The starting design is a 116-residue nanobody that lies across a mostly helical face of an antibiotic biosynthesis monooxygenase from a Chloroflexota bacterium, using all three CDRs and part of its framework. Every structure and outcome here comes from a computed picture of the interface, and none is a laboratory measurement.

Target: MKSSVAEGLYMAEHASIVRLTRFQPASGKRDELIRRLVDGAEGIRELEGCFGAQICTVRENPDVIVAISRWASQAAVDNFLRTTEAQRAEVAKLTATPPSVEHLISAT

Starting nanobody: EVQLVESGGGQVETGGSLRLSCQASGSVSSIFAMAWFRQRPGKEREFVATIYRARGSTTYGSSVKGRFTISRDNAKSTVYLQMNSLKPEDTAVYYCYAMSRTGPSWGQGTQVTVSS

Backbone model:
Amino acid sequence: MKSSVAEGLYMAEHASIVRLTRFQPASGKRDELIRRLVDGAEGIRELEGCFGAQICTVRENPDVIVAISRWASQAAVDNFLRTTEAQRAEVAKLTATPPSVEHLISAT
Amino acid sequence: EVQLVESGGGQVETGGSLRLSCQASGSVSSIFAMAWFRQRPGKEREFVATIYRARGSTTYGSSVKGRFTISRDNAKSTVYLQMNSLKPEDTAVYYCYAMSRTGPSWGQGTQVTVSS
């Protein structure tokens, strides 16, 4: 039987995923996009395996909006994607180009 | 698990009103948002309205904004869609949708038909 400390450290190393999505708002849709993303982030924080969600603007490029969320595991990310599929499709209609997505894994 | 039961659909004349209801049961405490979608004949399913549990914020699809209102009764675990100034293009099957901690749930849908 693994000790609870060792198992906890192992799970943290394998489970930490940061999902980063960049949005380019369609003309006239910036404020609505931000509002929908902020509301969505509030709900996303309640999902199992979510450590946090934040909506940011980019100081160096104010036209870009970034959503950042932190996840315990791929299973948590997959559940997020399944649960929010319809809402994410509606958000994409407010964008000039398809949102870009990266899943970031801790380098350490 | 969450089960959703819609009611209130039917036939109505242009300019009329209907109120749809969606009652949730099962693991209702896990729901953090509820929404309405619709599928018009020959079209993809489209967003109508969402209401979030925490702050009660709402969003609407552009084609219904100003005519439809989503609301909730937390004591009954029920969300409503008040549909006013109905048009023939509002004819569709309306689906209730819930976002919960463990995944999505859909209702079976209720038909709304708006006659000229």

Numbering runs sequentially along each chain rather than following an antibody scheme. The binder's Phe32, in CDR1, rests on target Gly43, Glu46 and Leu47. In CDR2, Tyr52 covers target Asp39 and Gly40, while Arg53 forms a salt bridge with target Glu46. CDR3 meets a second helical stretch around target Thr83 and Gln87, and framework residues Phe37 and Phe47 extend the footprint to target Ala86, Glu90 and Arg36. Each round alters the working design, meaning the best nanobody so far, and is compared with it.

Round 1 combines F32I, M99N and S100G, and predicted binding is much weaker. The replacements remove Phe32's ring and the methionine lying against target Thr83 and Gln87, whereas Ser100 only grazes the target. The variant has no reliable placement, and the effects of the three changes cannot be separated here.

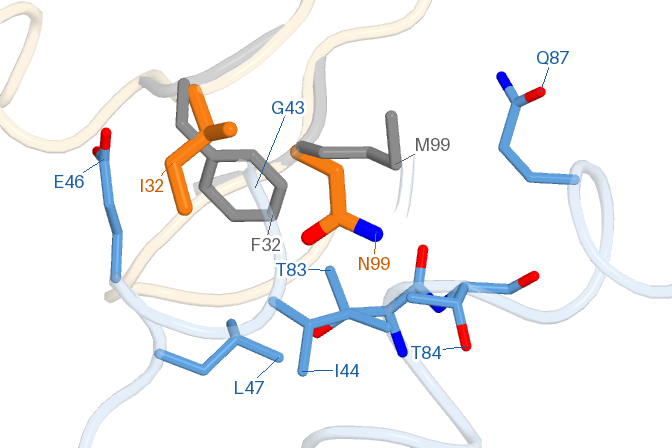
F32I and M99N beside target Gly43, Glu46, Leu47, Thr83 and Gln87, with old side chains gray, new ones orange and target residues blue. In every panel, a dashed line is a polar contact in that particular model; only those that persist from model to model count as bonds in the text.

Round 2, F32H with T59R, also gives much weaker predicted binding. Histidine puts a more polar ring where Phe32 meets target Leu47, and arginine brings a positive charge to where Thr59 touches target Arg36. Either could hurt, but the modelled complex is too uncertain to say which does.

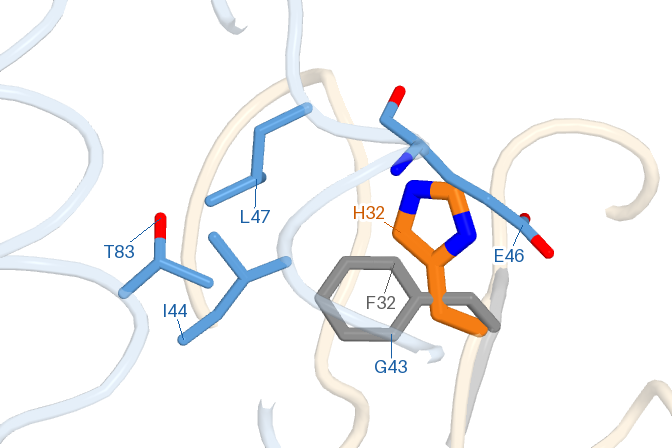
F32H with target Gly43, Glu46 and Leu47.

In round 3, A54R and S100G leave predicted binding essentially unchanged. Ala54's simple contact with target Glu42 becomes a salt bridge. However, the binder's Arg53 loses its bridge to target Glu46, and Arg101 trades its hydrogen bonds to target Glu46 and Asn79 for a backbone bond to Glu48. The gains and losses may cancel, and neither replacement is kept.

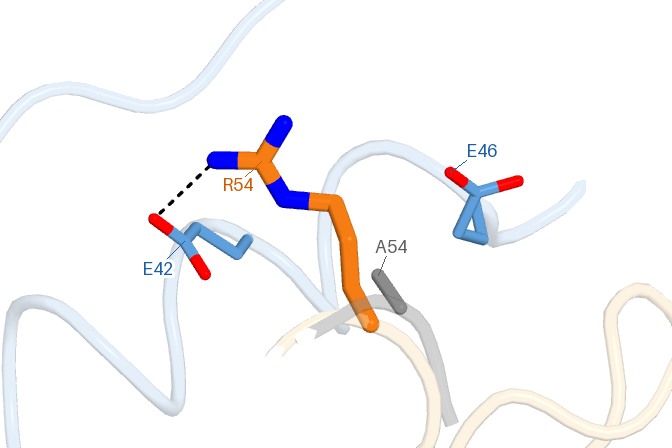
A54R beside target Glu42 and Glu46.

Round 4 tries R53P, S57V and P104N, which weaken predicted binding sharply. Proline cannot supply Arg53's salt bridge, valine lacks the hydroxyl that links Ser57 to target Asp39, and asparagine replaces a ring resting on target Arg82 and Thr83. No dependable arrangement emerges to show which loss matters most.

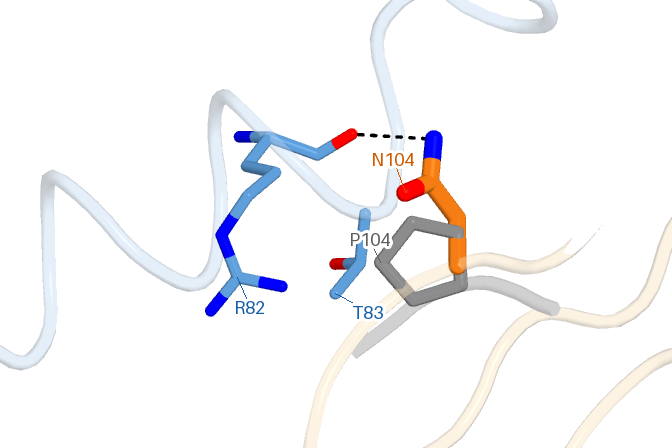
P104N next to target Arg82 and Thr83.

With Y52F and Y97V in round 5, predicted binding is far weaker. Both tyrosines lose their hydroxyls, and position 97 loses its ring too. Valine cannot reproduce Tyr97's hydrogen bond to the backbone of target Thr83. Phenylalanine could in principle still cover target Asp39 and Gly40, but the binder's position is too doubtful to check.

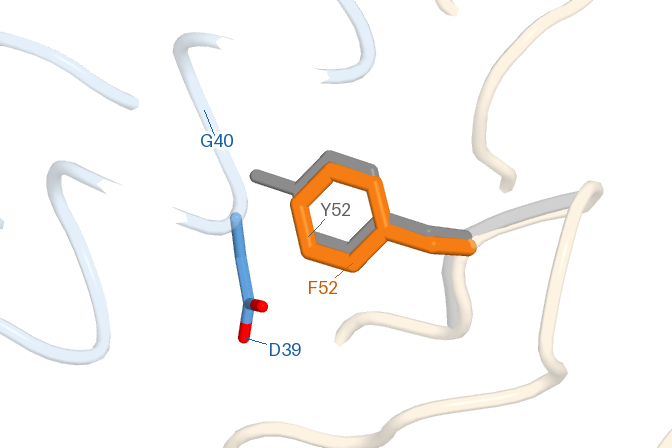
Y52F with target Asp39 and Gly40.

Round 6 makes M99N alone, and that is enough to leave predicted binding much weaker. Methionine's long, flexible side chain lies against target Thr83 and Gln87, and with asparagine the nanobody has no clear binding mode. A shorter, polar group probably fails to fill that space.

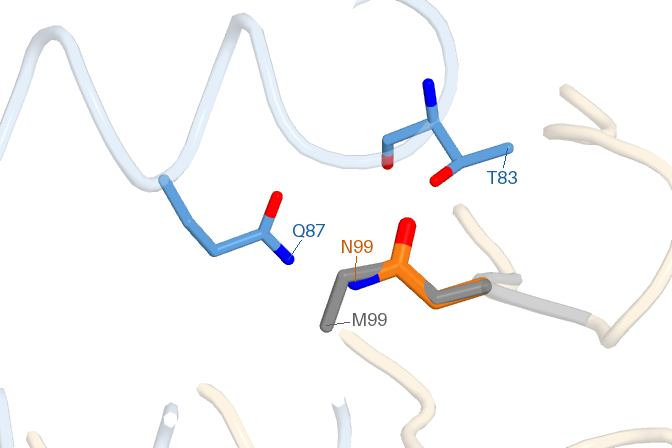
M99N beside target Thr83 and Gln87.

M99D, in round 7, likewise weakens predicted binding greatly. Aspartate is about as short as asparagine and adds a charge that would be costly to shield from water against target Thr83 and Gln87. This is chemical inference, since the variant's contacts are unresolved.

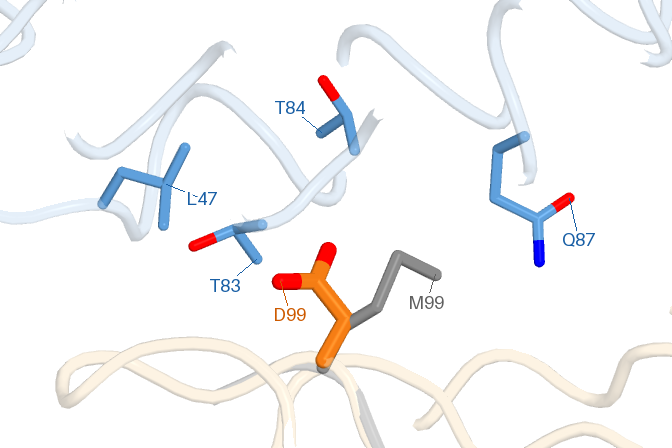
M99D among target Leu47, Thr83, Thr84 and Gln87.

Round 8 brings S100G, R101Q and P104A, and predicted binding becomes much stronger. Arg101 hydrogen-bonds to the backbone of target Glu46 and leans on Glu48, while Gln101 hydrogen-bonds to the backbone of both. Its amide can donate and accept, which may suit this target loop. Ala104 keeps the contact with target Thr83 but gives up Arg82, and Gly100 still only brushes the surface. The credit belongs to the set, and all three enter the working design.

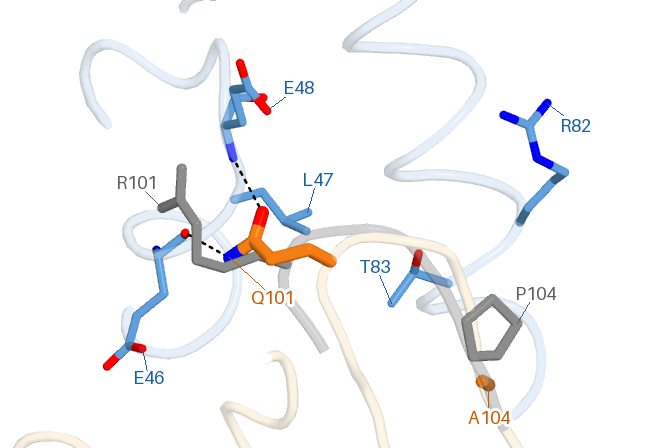
R101Q and P104A with target Glu46, Leu47, Glu48, Arg82 and Thr83.

Pairing T58K with Q101M in round 9 yields much weaker predicted binding. Methionine loses glutamine's bonds to the backbone of target Glu46 and Glu48, leaving only a main-chain bond to target Asn79. The binder's Phe47 and Tyr52 also lose hydrogen bonds. Position 58 has little target contact before or after, so position 101 is the likelier cause.

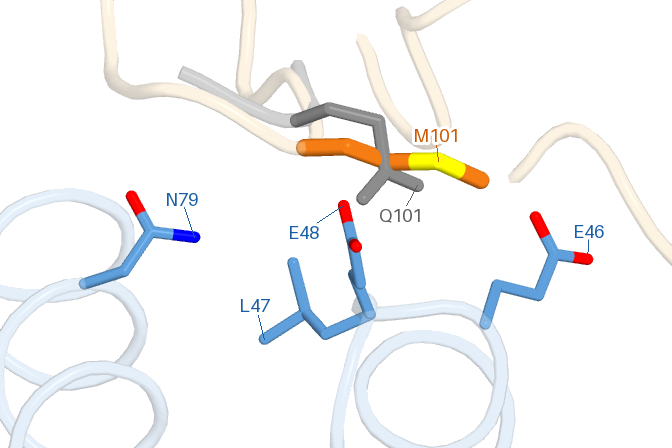
Q101M near target Glu46, Leu47, Glu48 and Asn79.

Round 10 introduces G103S, which strengthens predicted binding. Glycine hardly reaches the target, whereas Ser103 uses its backbone to hydrogen-bond with target Thr83. The benefit may therefore come from loop shape, serine being less flexible than glycine. Other contacts shift too: the binder's Phe32 gains target Ile44 and Tyr52 gains target Gly40, while Met99 loses target Thr83 and Gln101 its bond to target Asn79. G103S is carried forward.

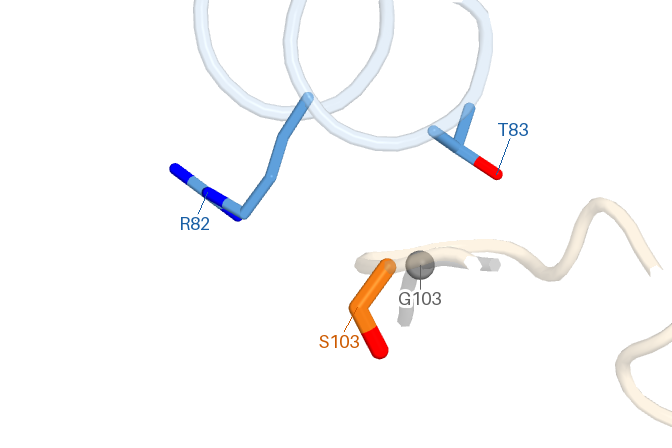
G103S beside target Arg82 and Thr83.

Round 11 applies T50R and Y52L, and predicted binding comes out far weaker. A long, charged side chain replaces the small threonine that hydrogen-bonds to target Gln87, and a branched one replaces the ring now covering target Asp39, Gly40 and Gly43. Both could spoil the fit, and no trustworthy complex results.

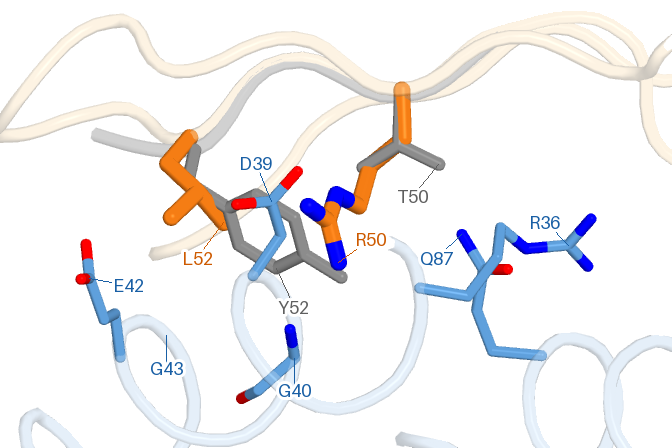
T50R and Y52L with target Asp39, Gly40, Gly43 and Gln87.

After M99T in round 12, predicted binding is much weaker. Threonine gains a hydrogen bond to the backbone of target Thr83 but gives up methionine's packing against target Thr84 and Gln87. The binder also loses Thr50's bond to target Gln87 and Arg53's salt bridge. A new hydrogen bond apparently cannot make up for a side chain that falls short.

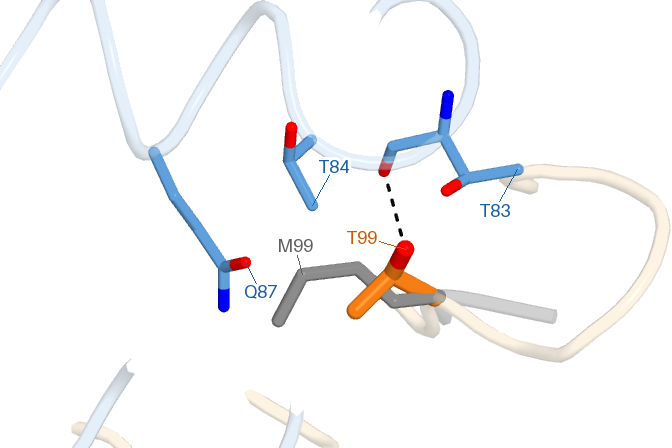
M99T next to target Thr83, Thr84 and Gln87.

Y52G and Y97R, in round 13, make predicted binding far weaker. Glycine removes the whole side chain covering target Gly40 and Gly43, and arginine adds charge where Tyr97 meets target Thr83 and Ala86. With the binder's placement uncertain, neither change can be singled out.

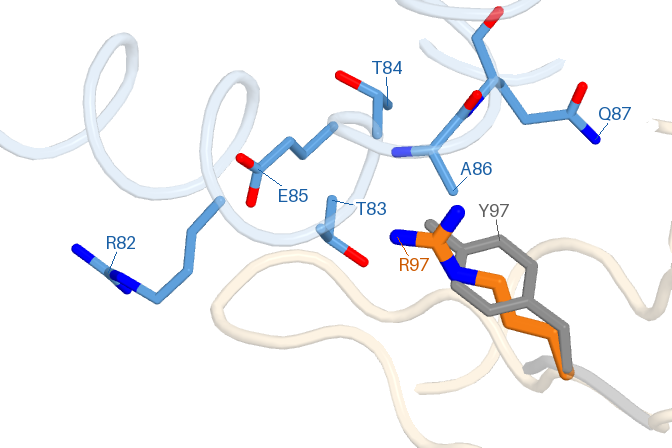
Y97R alongside target residues Arg82 through Gln87.

Round 14 tests Y52T by itself, with much weaker predicted binding as the result. The variant has no settled orientation, but the old contacts suggest a reason. Target Gly40 and Gly43 lack side chains, leaving a shallow patch of helix that a broad ring can cover and threonine probably cannot.

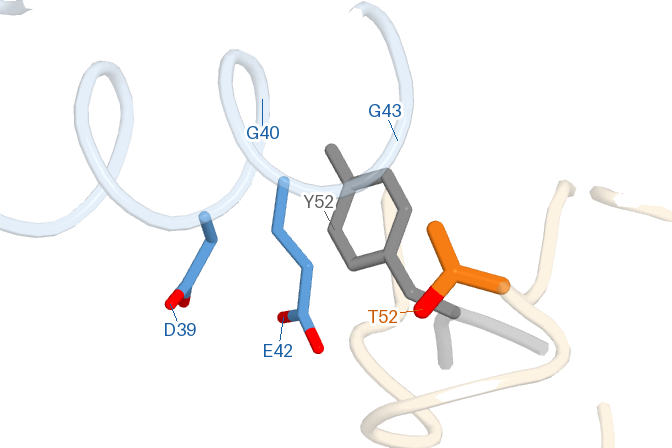
Y52T with target Asp39, Gly40, Glu42 and Gly43.

In round 15, T50L, R53Y and Q101L together weaken predicted binding severely. Each replaces a polar partner of the target: Thr50 for target Gln87, Arg53 for the charge of target Glu46, and Gln101 for the target's loop backbone. More hydrophobic residues would plausibly leave those groups unsatisfied, though the new contacts cannot be read reliably.

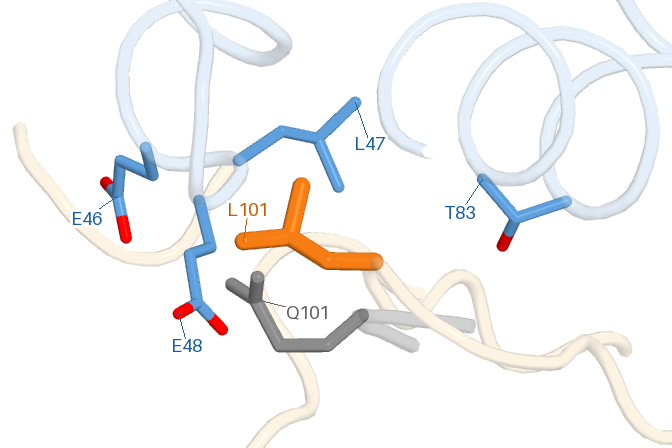
Q101L beside target Glu46, Leu47, Glu48 and Thr83.

Round 16 combines Y97P and T102A, and again predicted binding is much weaker. Proline removes the tyrosine's contacts with target Thr83 and Ala86 and may distort the strand leading into CDR3. Alanine trims the side chain with which Thr102 touches target Asn79. The prediction offers no firm geometry for telling these effects apart.

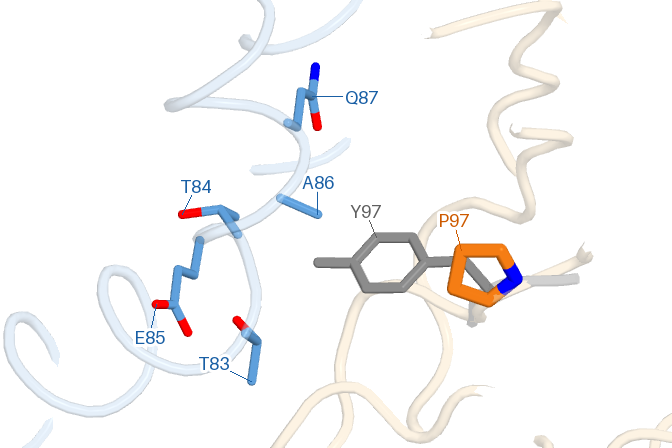
Y97P alongside target residues Thr83 through Gln87.

Q101L alone, in round 17, leaves predicted binding far weaker. Leucine is close to glutamine in size, but its side chain cannot hydrogen-bond to the backbone of target Glu46 and Glu48. Like methionine earlier, it manages only a main-chain bond to target Asn79, which supports the inference that position 101 needs a polar tip.

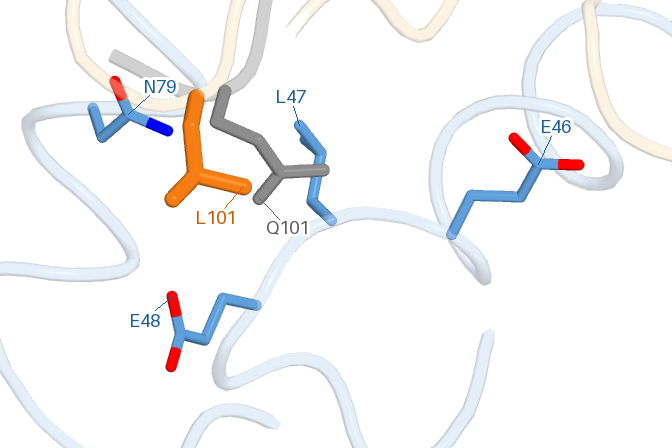
Q101L with target Glu46, Leu47, Glu48 and Asn79.

Round 18 pairs Y97L with M99H, and predicted binding is stronger. Histidine preserves the packing against target Gln87 while hydrogen-bonding to that residue and to the backbone of target Thr83. Leu97 gives up tyrosine's bond to the same backbone and only skims target Ala86, so His99 may be taking over that role. The binder's Phe37 also gains contact with target Gln87, although its Arg55 now approaches the like charge of target Arg45. Neither replacement is tested alone, and both are kept.

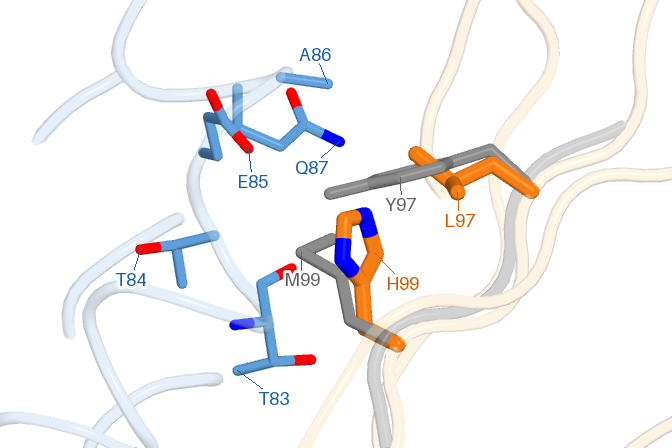
Y97L and M99H with target residues Thr83 through Gln87.

The best design overall carries Y97L, M99H, S100G, R101Q, G103S and P104A, all in CDR3. Its predicted binding is much stronger than that of the starting nanobody, and its interface is modelled with confidence.

Final nanobody: EVQLVESGGGQVETGGSLRLSCQASGSVSSIFAMAWFRQRPGKEREFVATIYRARGSTTYGSSVKGRFTISRDNAKSTVYLQMNSLKPEDTAVYYCLAHGQTSASWGQGTQVTVSS

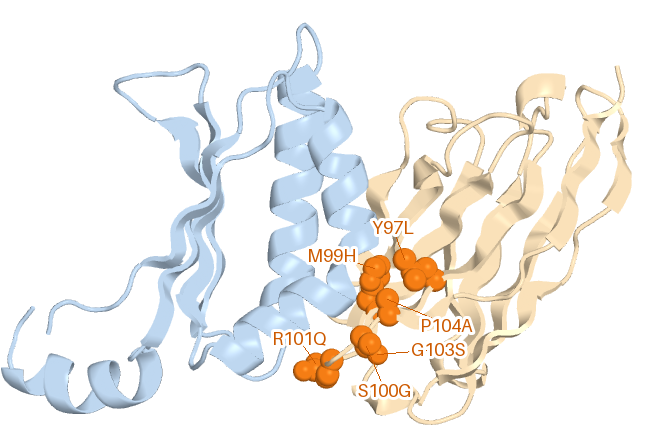
The whole final complex, with the target pale blue, the binder pale orange and side chains that differ from the start as orange spheres.

Against this target, the predictions favor aromatic cover over the helix bearing Gly40 and Gly43. The clearest evidence is for the binder's Tyr52, with Phe32 supported only by combined replacements. The same caution applies to keeping Thr50 for target Gln87 and Arg53 for target Glu46.

In CDR3, they favor a hydrogen-bonding side chain at position 101, with glutamine reaching the backbone of target Glu46 and Glu48. Position 99 appears to need enough bulk to lie against target Gln87, supplied by methionine or, alongside Leu97, by histidine. Serine is preferred to glycine at 103, and small residues at 100 and 104 accompany it around target Thr83.

The predictions disfavor short polar or acidic residues at 99, hydrophobic ones at 101 and loss of the ring at 52. They also show no benefit from the added salt bridge at 54 or threonine's hydrogen bond at 99, each of which comes with losses elsewhere in the interface.